Target, bacteriophage lambda head decoration protein D: MDKTLKTDNLFNGYIAPRVVKGVEVEAGTYLRGTAIGEVAGTFKQIGESTYEATTLYGIVANDVTLASKGKVEVYLSGEFNKEALNVKSGANVNDLVIPGRKIGIFIS

Starting antibody Fv, heavy and light variable domains: VH: QVQLVQSGAEVKKPGSSVKVSCKASGGSLSDYAVSWVRQAPGQGLEWMGGINRKHGMLNYAQKFQGRVTITADESTSTAYMELSSLRSEDTAVYYCARSPREIPLQELPYWGRGTLVTVSS VL: DIQMTQSPSTLSASVGDRVTITCRASEGIPYQLAWYQQKPGKAPKLLIYKADFLQSGVPSRFSGSRSGTEFTLTISSLQPDDFATYYCQQFYGFLYTFGGGTKVEIK

The two are predicted to dock like this:
Amino acid sequence: MDKTLKTDNLFNGYIAPRVVKGVEVEAGTYLRGTAIGEVAGTFKQIGESTYEATTLYGIVANDVTLASKGKVEVYLSGEFNKEALNVKSGANVNDLVIPGRKIGIFIS
Amino acid sequence: QVQLVQSGAEVKKPGSSVKVSCKASGGSLSDYAVSWVRQAPGQGLEWMGGINRKHGMLNYAQKFQGRVTITADESTSTAYMELSSLRSEDTAVYYCARSPREIPLQELPYWGRGTLVTVSS
Amino acid sequence: DIQMTQSPSTLSASVGDRVTITCRASEGIPYQLAWYQQKPGKAPKLLIYKADFLQSGVPSRFSGSRSGTEFTLTISSLQPDDFATYYCQQFYGFLYTFGGGTKVEIK
């Protein structure tokens, strides 16, 4: 029995091109759908200090747990299901909508 | 391979309008973002505007606001650019270009061959 | 509108030379920049997108980079096929803007 455990609901529709980039992040667990921001060449989850929604860079493509600094792959564009996106506690996924549209990340 | 087929060359008088068409061969165009870009003789590329009906995008460069109308016909997979109140400075090759995916605000890998519009006094 | 200042406007180079072309954006455009090549009588051809991604079918001697609002196209070893005009283009915030172009001439 193939149990994908859940229907993969990150994308709206089935035509999401796979333009991904590996970016270096701190140790931690990054789930598929985690929003990553960029400030001065450094990448962290949206909701970290200074990584507000306006710093949005990409969306984590695959679950990964990093014991130390390492790379995660992020989508740089696409159509994304809001309910499948993750930000750090205290931040709000709704705040990604406008910044995302400016860089080709469409959230709905 | 995506091919964008544009309407033929036109000669227009000052003050008139021109409507250039752009049709994708072998696929839908209306779900993609389409940009219109012009190039006057010996000059650089100039973006005029773009449309993506799927995401509700319709934007014009400030220079052309009020004179350009960009539309798309879903039933015929054809995009149109209409430029009104033509002047001799509007003599140029007009290109359509399409996004790689059904997502706007992307690069432009697919281009039509261009339509020469000549505005003669 | 975001302005793209491209330099130089013309450069002369020989086969085998390393060629560098620069575009500067008037405001932040993160990585939303593409590079195009155009030969006389032809439509532009996409080379680089998202500042540093090489388009499929484009030779690896072409590369792009970003430092803040400054973007660079590099041709590591110029070939006869590379004599053309190059344009940068930003695609941030629903409005696109081209740079003024750089004509690369044989010398």
């Amino acid at each position: 029995m193939d149990k994908t455990l859940k229907t993969d609901n990150l994308f709206n529709g089935y035509i999401a091109p796979r333009v991904v980039k590996g970016v270096e992040v701190e140790a931690g667990t990054y789930l598929r759908g985690t929003a990553i921001g960029e400030v001065a060449g450094t990448f962290k989850q949206i909701g970290e200090s200074t990584y507000e929604a306006t710093t949005l860079y990409g969306i984590v493509a695959n679950d990964v747990t990093l014991a130390s600094k390492g790379k995660v792959e992020v989508y740089l564009s696409g159509e994304f299901n809001k309910e499948a996106l993750n930000v750090k506690s205290g931040a709000n996924v709704n705040d990604l909508v406008i910044p995302g549209r400016k860089i080709g990340i469409f959230i709905s | 391979q995506v091919q964008l087929v544009q309407s033929g060359a036109e000669v227009k008088k000052p003050g008139s309008s021109v409507k250039v068409s752009c049709k994708a061969s072998g696929g839908s165009l209306s779900d993609y973002a389409v940009s219109w870009v012009r190039q006057a003789p010996g000059q650089g590329l100039e973006w005029m505007g773009g449309i993506n009906r799927k995401h509700g995008m319709l934007n014009y460069a400030q220079k052309f606001q009020g004179r350009v109308t960009i539309t798309a016909d879903e039933s015929t997979s054809t995009a149109y650019m209409e430029l009104s109140s033509l002047r001799s400075e509007d003599t140029a090759v007009y290109y359509c270009a399409r996004s790689p995916r059904e997502i706007p605000l992307q690069e432009l890998p697919y281009w039509g061959r261009g339509t020469l519009v000549t505005v003669s006094s | 509108d975001i302005q793209m200042t491209q330099s130089p406007s013309t450069l002369s180079a020989s086969v085998g030379d390393r060629v560098t072309i620069t575009c500067r954006a008037s405001e932040g455009i993160p990585y939303q920049l593409a590079w195009y090549q155009q030969k006389p009588g032809k439509a532009p051809k996409l080379l680089i997108y998202k500042a540093d991604f090489l388009q499929s079918g484009v030779p690896s001697r072409f590369s792009g980079s970003r430092s803040g609002t400054e973007f660079t196209l590099t041709i590591s070893s110029l070939q006869p096929d590379d004599f053309a005009t190059y344009y940068c283009q930003q695609f941030y915030g629903f409005l696109y803007t081209f740079g003024g172009g750089t004509k690369v001439e044989i010398k």

The site spans target strand residues such as K21, E38, Y57, E79 and F106, loop residues including V19 and L76, and the helical stretch R101 to I103. Numbering runs sequentially along each chain.

All structures and binding effects here are model predictions, not experimental findings. Each variant is compared with the parent, the best design so far.

## Heavy L105G/light G93S

Heavy L105 packs against target K102, and light G93 makes a backbone hydrogen bond with it. What happens when both change?

The pair is predicted to be deleterious, and no reliable pose emerges. Glycine removes a packing side chain, while serine may strain the light loop; either could be responsible.

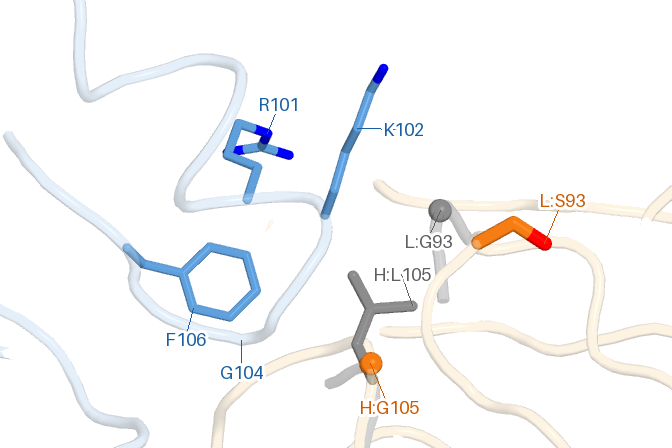
Heavy L105G/light G93S on the parent's pose near target K102, with old side chains gray, new ones orange and target residues blue. These views use one predicted model apiece and draw its polar contacts as dashes; the text counts only contacts that most of the models share.

## Light Y31W/D52E

Light Y31 rests on target Y57, and light D52 forms a salt bridge with target K21. Is there room for larger versions of both?

The prediction is deleterious, with no dependable pose. Both swaps keep the general chemistry, so size or reach may be the problem.

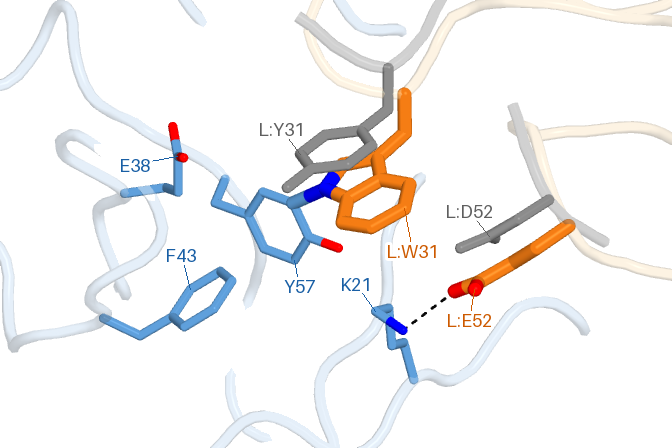
Light Y31W/D52E near target K21, E38 and Y57.

## Light Q32K

Light Q32 packs against target I103 and hydrogen-bonds to its backbone. Can lysine stand in?

Lysine is predicted to be deleterious, leaving the pose uncertain. Positive charge may sit poorly beside hydrophobic target I103 and positive K102.

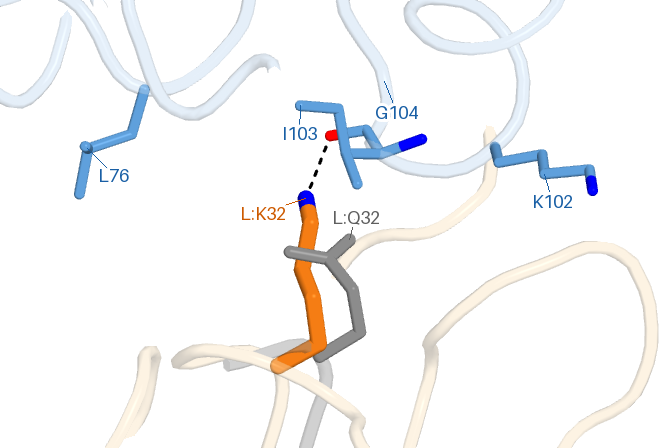
Light Q32K near target K102 and I103.

## Heavy L105F/light P30K

Heavy L105 touches target K102, while light P30 has no steady contact. How do phenylalanine and lysine fare?

Together they are predicted to be beneficial, and this variant becomes the parent. The pose shifts: light K30 packs against target I103, while heavy F105 has no steady partner. Heavy I103 trades target F106 for S77, and heavy H55 stops packing against target E79. The lysine's reach may help, but neither swap is tested alone.

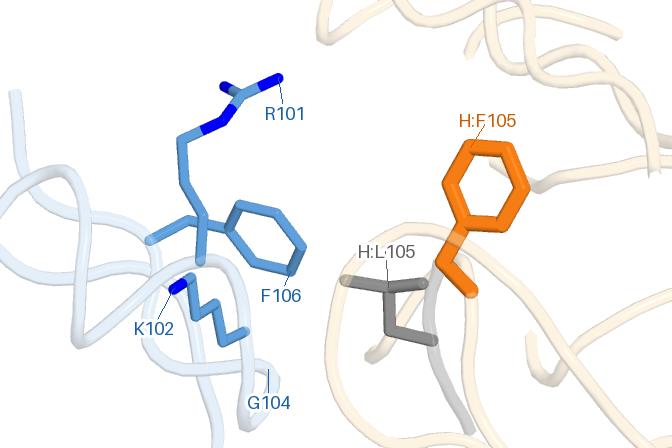
Heavy L105F near target K102, G104 and F106.

## Heavy P104I/light Y31N

Heavy P104 lies against target F106, and light Y31 against target Y57. What do isoleucine and asparagine do there?

A strongly deleterious effect is predicted. Heavy I104 still meets target F106, but light N31 only grazes target Y57 and L76, and heavy I103 loses target S77. Losing the aromatic ring or proline's stiffness could explain it.

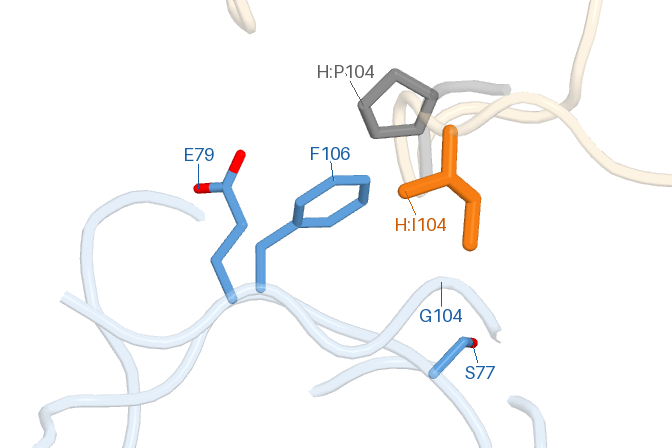
Heavy P104I near target S77, E79 and F106.

## Heavy H55N/R101K

Heavy H55 hydrogen-bonds to target E79 and, through backbone, to target R101, and packs against target F106. Heavy R101 has no steady contact in this parent. What follows from swapping both?

The variant is predicted to be strongly deleterious and has no trustworthy pose. Asparagine can hydrogen-bond, but may not replace the histidine ring's packing.

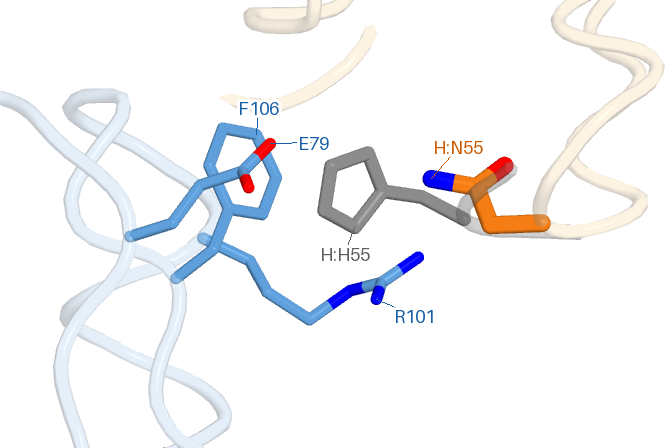
Heavy H55N on the parent's pose near target E79, R101 and F106.

## Light Y31F/Y49L

Light Y31 contacts target Y57, and framework light Y49 contacts target R18 and V19. Do these need to be tyrosines?

The double swap is predicted to be neutral, so the parent stays. Light F31 packs against target Y57 and E38, and light L49 keeps target V19. Hydrophobic packing seems sufficient in this parent.

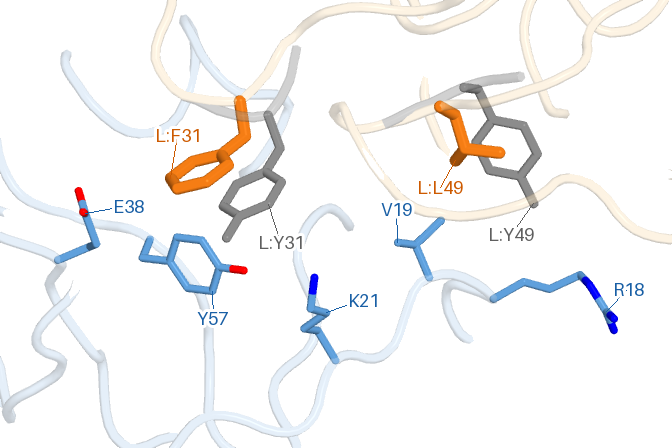
Light Y31F/Y49L near target R18, V19, E38 and Y57.

## Heavy R101K/light F53W

Heavy R101 lacks a steady partner, while light F53 covers target V19, V20 and L76. What comes of lysine and a larger ring?

This combination is predicted to be deleterious. Heavy K101 also lacks a partner. Light W53 touches target V20 and K21 but loses V19 and L76, while light Y31 gains target E38. Tryptophan may fit this hydrophobic patch less well.

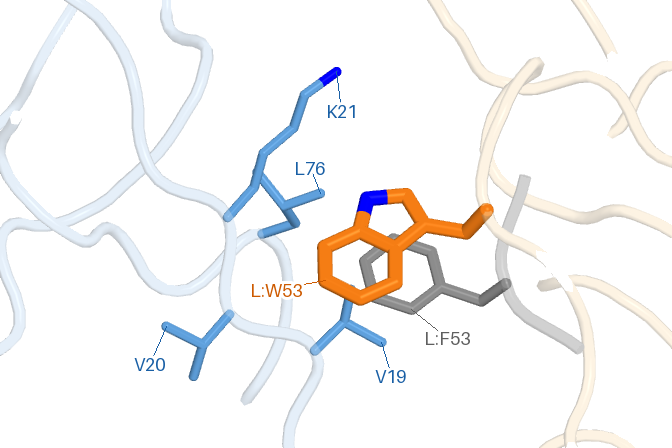
Light F53W near target V19, V20, K21 and L76.

## Light Q32R

Light Q32 still packs against target I103 and bonds to its backbone. How does arginine compare?

It is predicted to be strongly deleterious. Arginine keeps both interactions, but light K50 loses its hydrogen bonds to the backbone of target L76 and I103, and heavy E102 comes close to like-charged target E79. As with lysine, added positive charge may unsettle the surroundings.

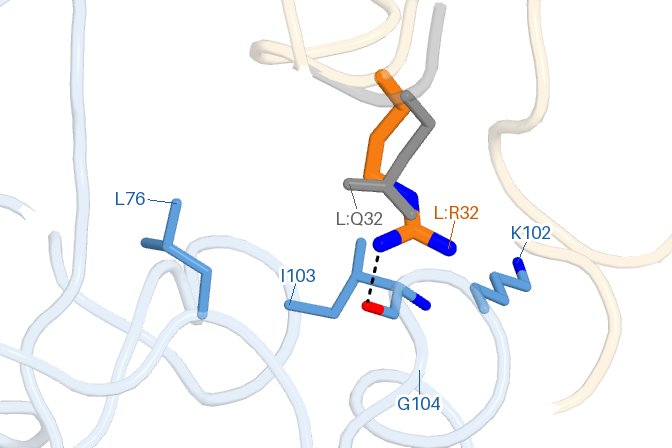
Light Q32R near target L76, K102 and I103.

## Heavy P109A/light Q32M

Heavy P109 has no steady target contact, and light Q32 has its packing and hydrogen bond at target I103. What about alanine and methionine?

The prediction is beneficial, and both swaps enter the parent. Light M32 packs against target I103 without the hydrogen bond, and heavy A109 makes no steady contact. Light K50 loses its two backbone bonds, but light Y31 now bonds to the backbone of target Y57 and L76 and packs against L76. Methionine plausibly suits the hydrophobic isoleucine, though alanine may contribute.

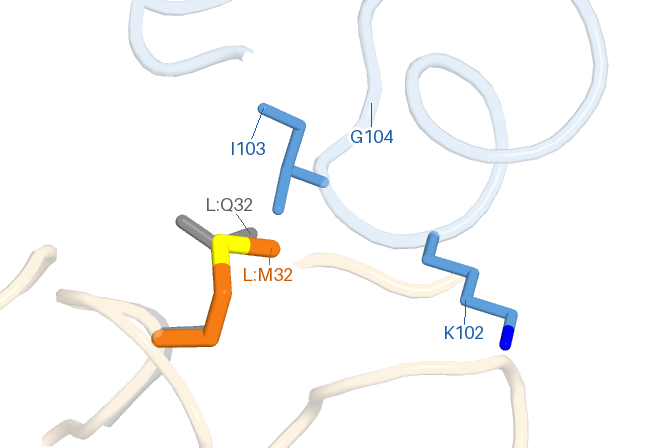
Light Q32M near target K102, I103 and G104.

## Light F91Q

Light F91 only brushes target K102. Does a polar side chain make a difference?

Glutamine is predicted to be beneficial and is carried forward. It too only brushes target K102, so the effect is probably indirect, through the neighboring loops. Heavy F105 gains target G104, light F94 gains target K102, and heavy H55 makes a backbone hydrogen bond with target R101. Heavy I103 loses target S77, and heavy P104 loses target F106.

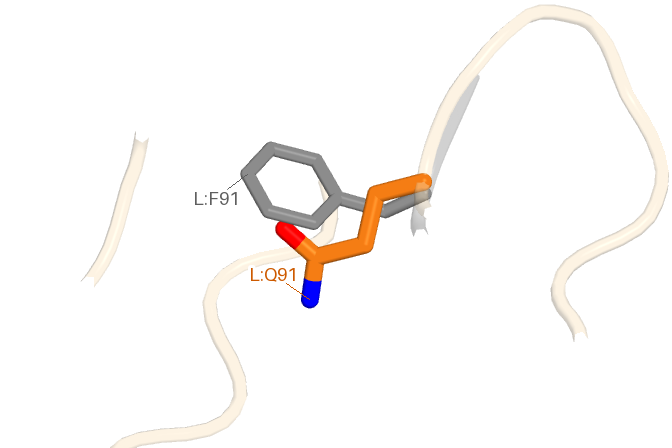
Light F91Q, with no target residue close enough to draw.

## Heavy R101I/light F53Y

Heavy R101 now rests on target I15, and light F53 on target V19, V20, K21 and L76. How do isoleucine and an added hydroxyl fare?

They are predicted to be strongly deleterious. Heavy I101 scarcely reaches target I15. Light Y53 gains hydrogen bonds to the backbone of target V20 and K21 but leaves L76. Light Y31 also loses target L76, and light K30 loses its bond to the target L56 backbone. The new bonds may pull the light chain out of place, though the heavy swap could also matter.

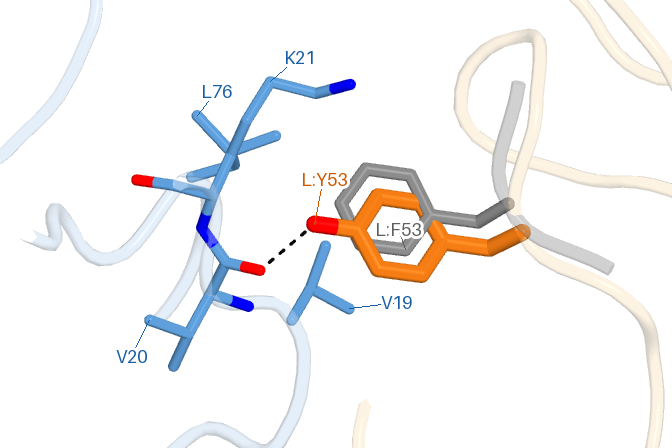
Light F53Y near target V19, V20, K21 and L76.

## Light Y92R

Light Y92 packs against target K102 and I103. Can arginine do that job?

The swap is predicted to be strongly deleterious. The antibody adopts a different pose, with light R92 against target I15. Arginine probably loses the ring's packing and is repelled by target K102.

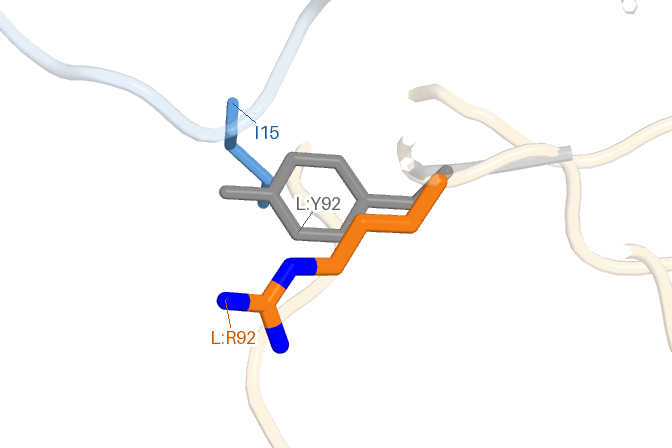
Light Y92R near target I15, with the parent laid onto the new pose.

## Light K30F

Light K30 hydrogen-bonds to the backbone of target T54 and L56 and packs against target I103. What if it becomes aromatic?

The predicted effect is strongly deleterious. Light F30 only skims target E38, T54 and I103, although heavy P104 regains target F106. A phenyl ring cannot donate hydrogen bonds to backbone carbonyls, which likely explains the loss.

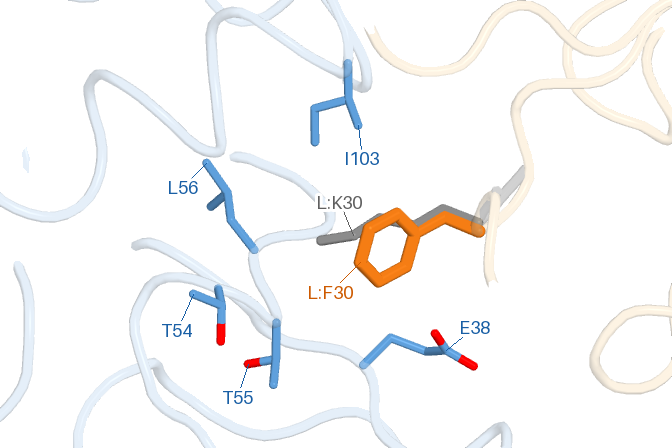
Light K30F near target T54, L56 and I103.

## Light M32A/Y92D

Light M32 and Y92 both pack against target I103, with light Y92 also meeting target K102. Will smaller side chains serve?

These swaps are predicted to be strongly deleterious, with no settled pose. Aspartate could pair with target K102, but the two swaps probably strip too much hydrophobic cover from target I103.

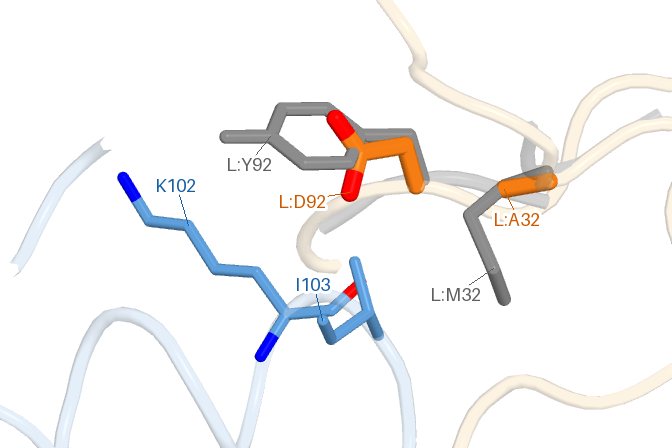
Light M32A/Y92D on the parent's pose near target K102 and I103.

## Heavy K54E/light Y31P

Heavy K54 forms a salt bridge with target E79. Light Y31 packs against target Y57 and L76 and bonds to their backbone. What do glutamate and proline bring?

The prediction is strongly deleterious, and the pose is unresolved. Glutamate would repel target E79, while proline removes the aromatic ring and hydroxyl. Either could be enough.

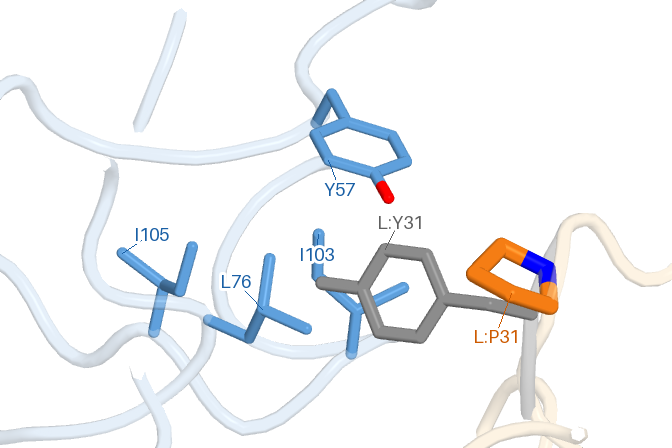
Light Y31P on the parent's pose near target Y57 and L76.

## Light M32G

Light M32 lies against target I103. How much does its side chain matter?

Removing it is predicted to be strongly deleterious. Light G32 has no steady contact, and light K30 loses its bond to the target L56 backbone, though heavy K54 gains packing against target E79. Methionine likely both covers target I103 and steadies its own loop.

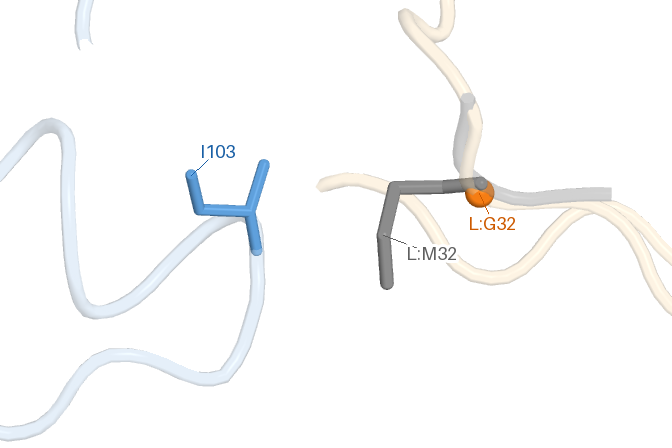
Light M32G near target I103.

## Heavy R101K

Heavy R101 packs against target I15. What does lysine do on its own?

It is predicted to be neutral, and the parent is kept. Heavy K101 has no steady contact, so touching target I15 seems dispensable. This points toward heavy H55N and light F53W as the costly swaps in the earlier pairs, although those had a different parent.

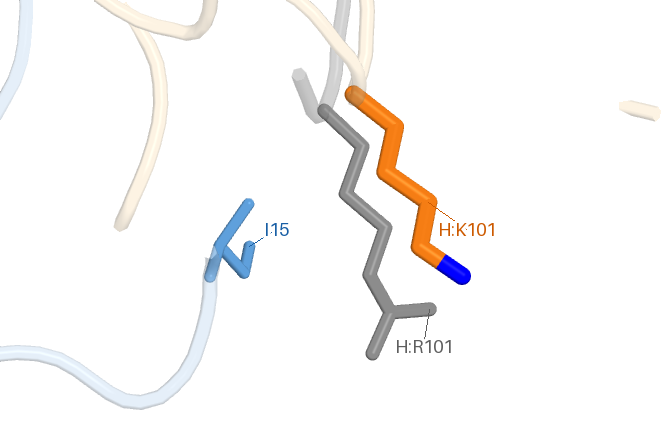
Heavy R101K near target I15.

## What the target wants

The best design carries heavy L105F/P109A and light P30K/Q32M/F91Q. It is predicted to be far better than the start, with a confidently modelled interface.

Its sequence: VH: QVQLVQSGAEVKKPGSSVKVSCKASGGSLSDYAVSWVRQAPGQGLEWMGGINRKHGMLNYAQKFQGRVTITADESTSTAYMELSSLRSEDTAVYYCARSPREIPFQELAYWGRGTLVTVSS VL: DIQMTQSPSTLSASVGDRVTITCRASEGIKYMLAWYQQKPGKAPKLLIYKADFLQSGVPSRFSGSRSGTEFTLTISSLQPDDFATYYCQQQYGFLYTFGGGTKVEIK

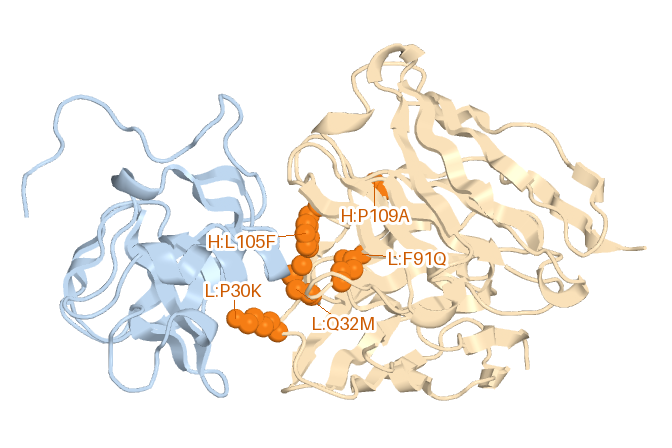
The final complex, target pale blue and binder pale orange, with changed side chains as orange spheres.

The predictions favor hydrophobic cover around target I103: a long, uncharged side chain at light 32 and an aromatic ring at light 92, with heavy F105 alongside. They favor lysine at light 30 to bond with the target T54 and L56 backbone, tyrosine at light 31 against target Y57 and L76, and phenylalanine at light 53 over target V19 to K21 and L76. Glutamine is preferred to phenylalanine at light 91.

The favored design also keeps heavy H55 against target E79 and F106, and three salt bridges, none tested alone: heavy K54 to target E79, light D52 to target K21, and light R66 to target E38.

The predictions argue against positive charge at light 32 or 92, removing the side chain at light 32, and phenylalanine at light 30. Paired swaps suggest similar caution about enlarging light F53, losing the ring at light 31, or placing an acid opposite target E79.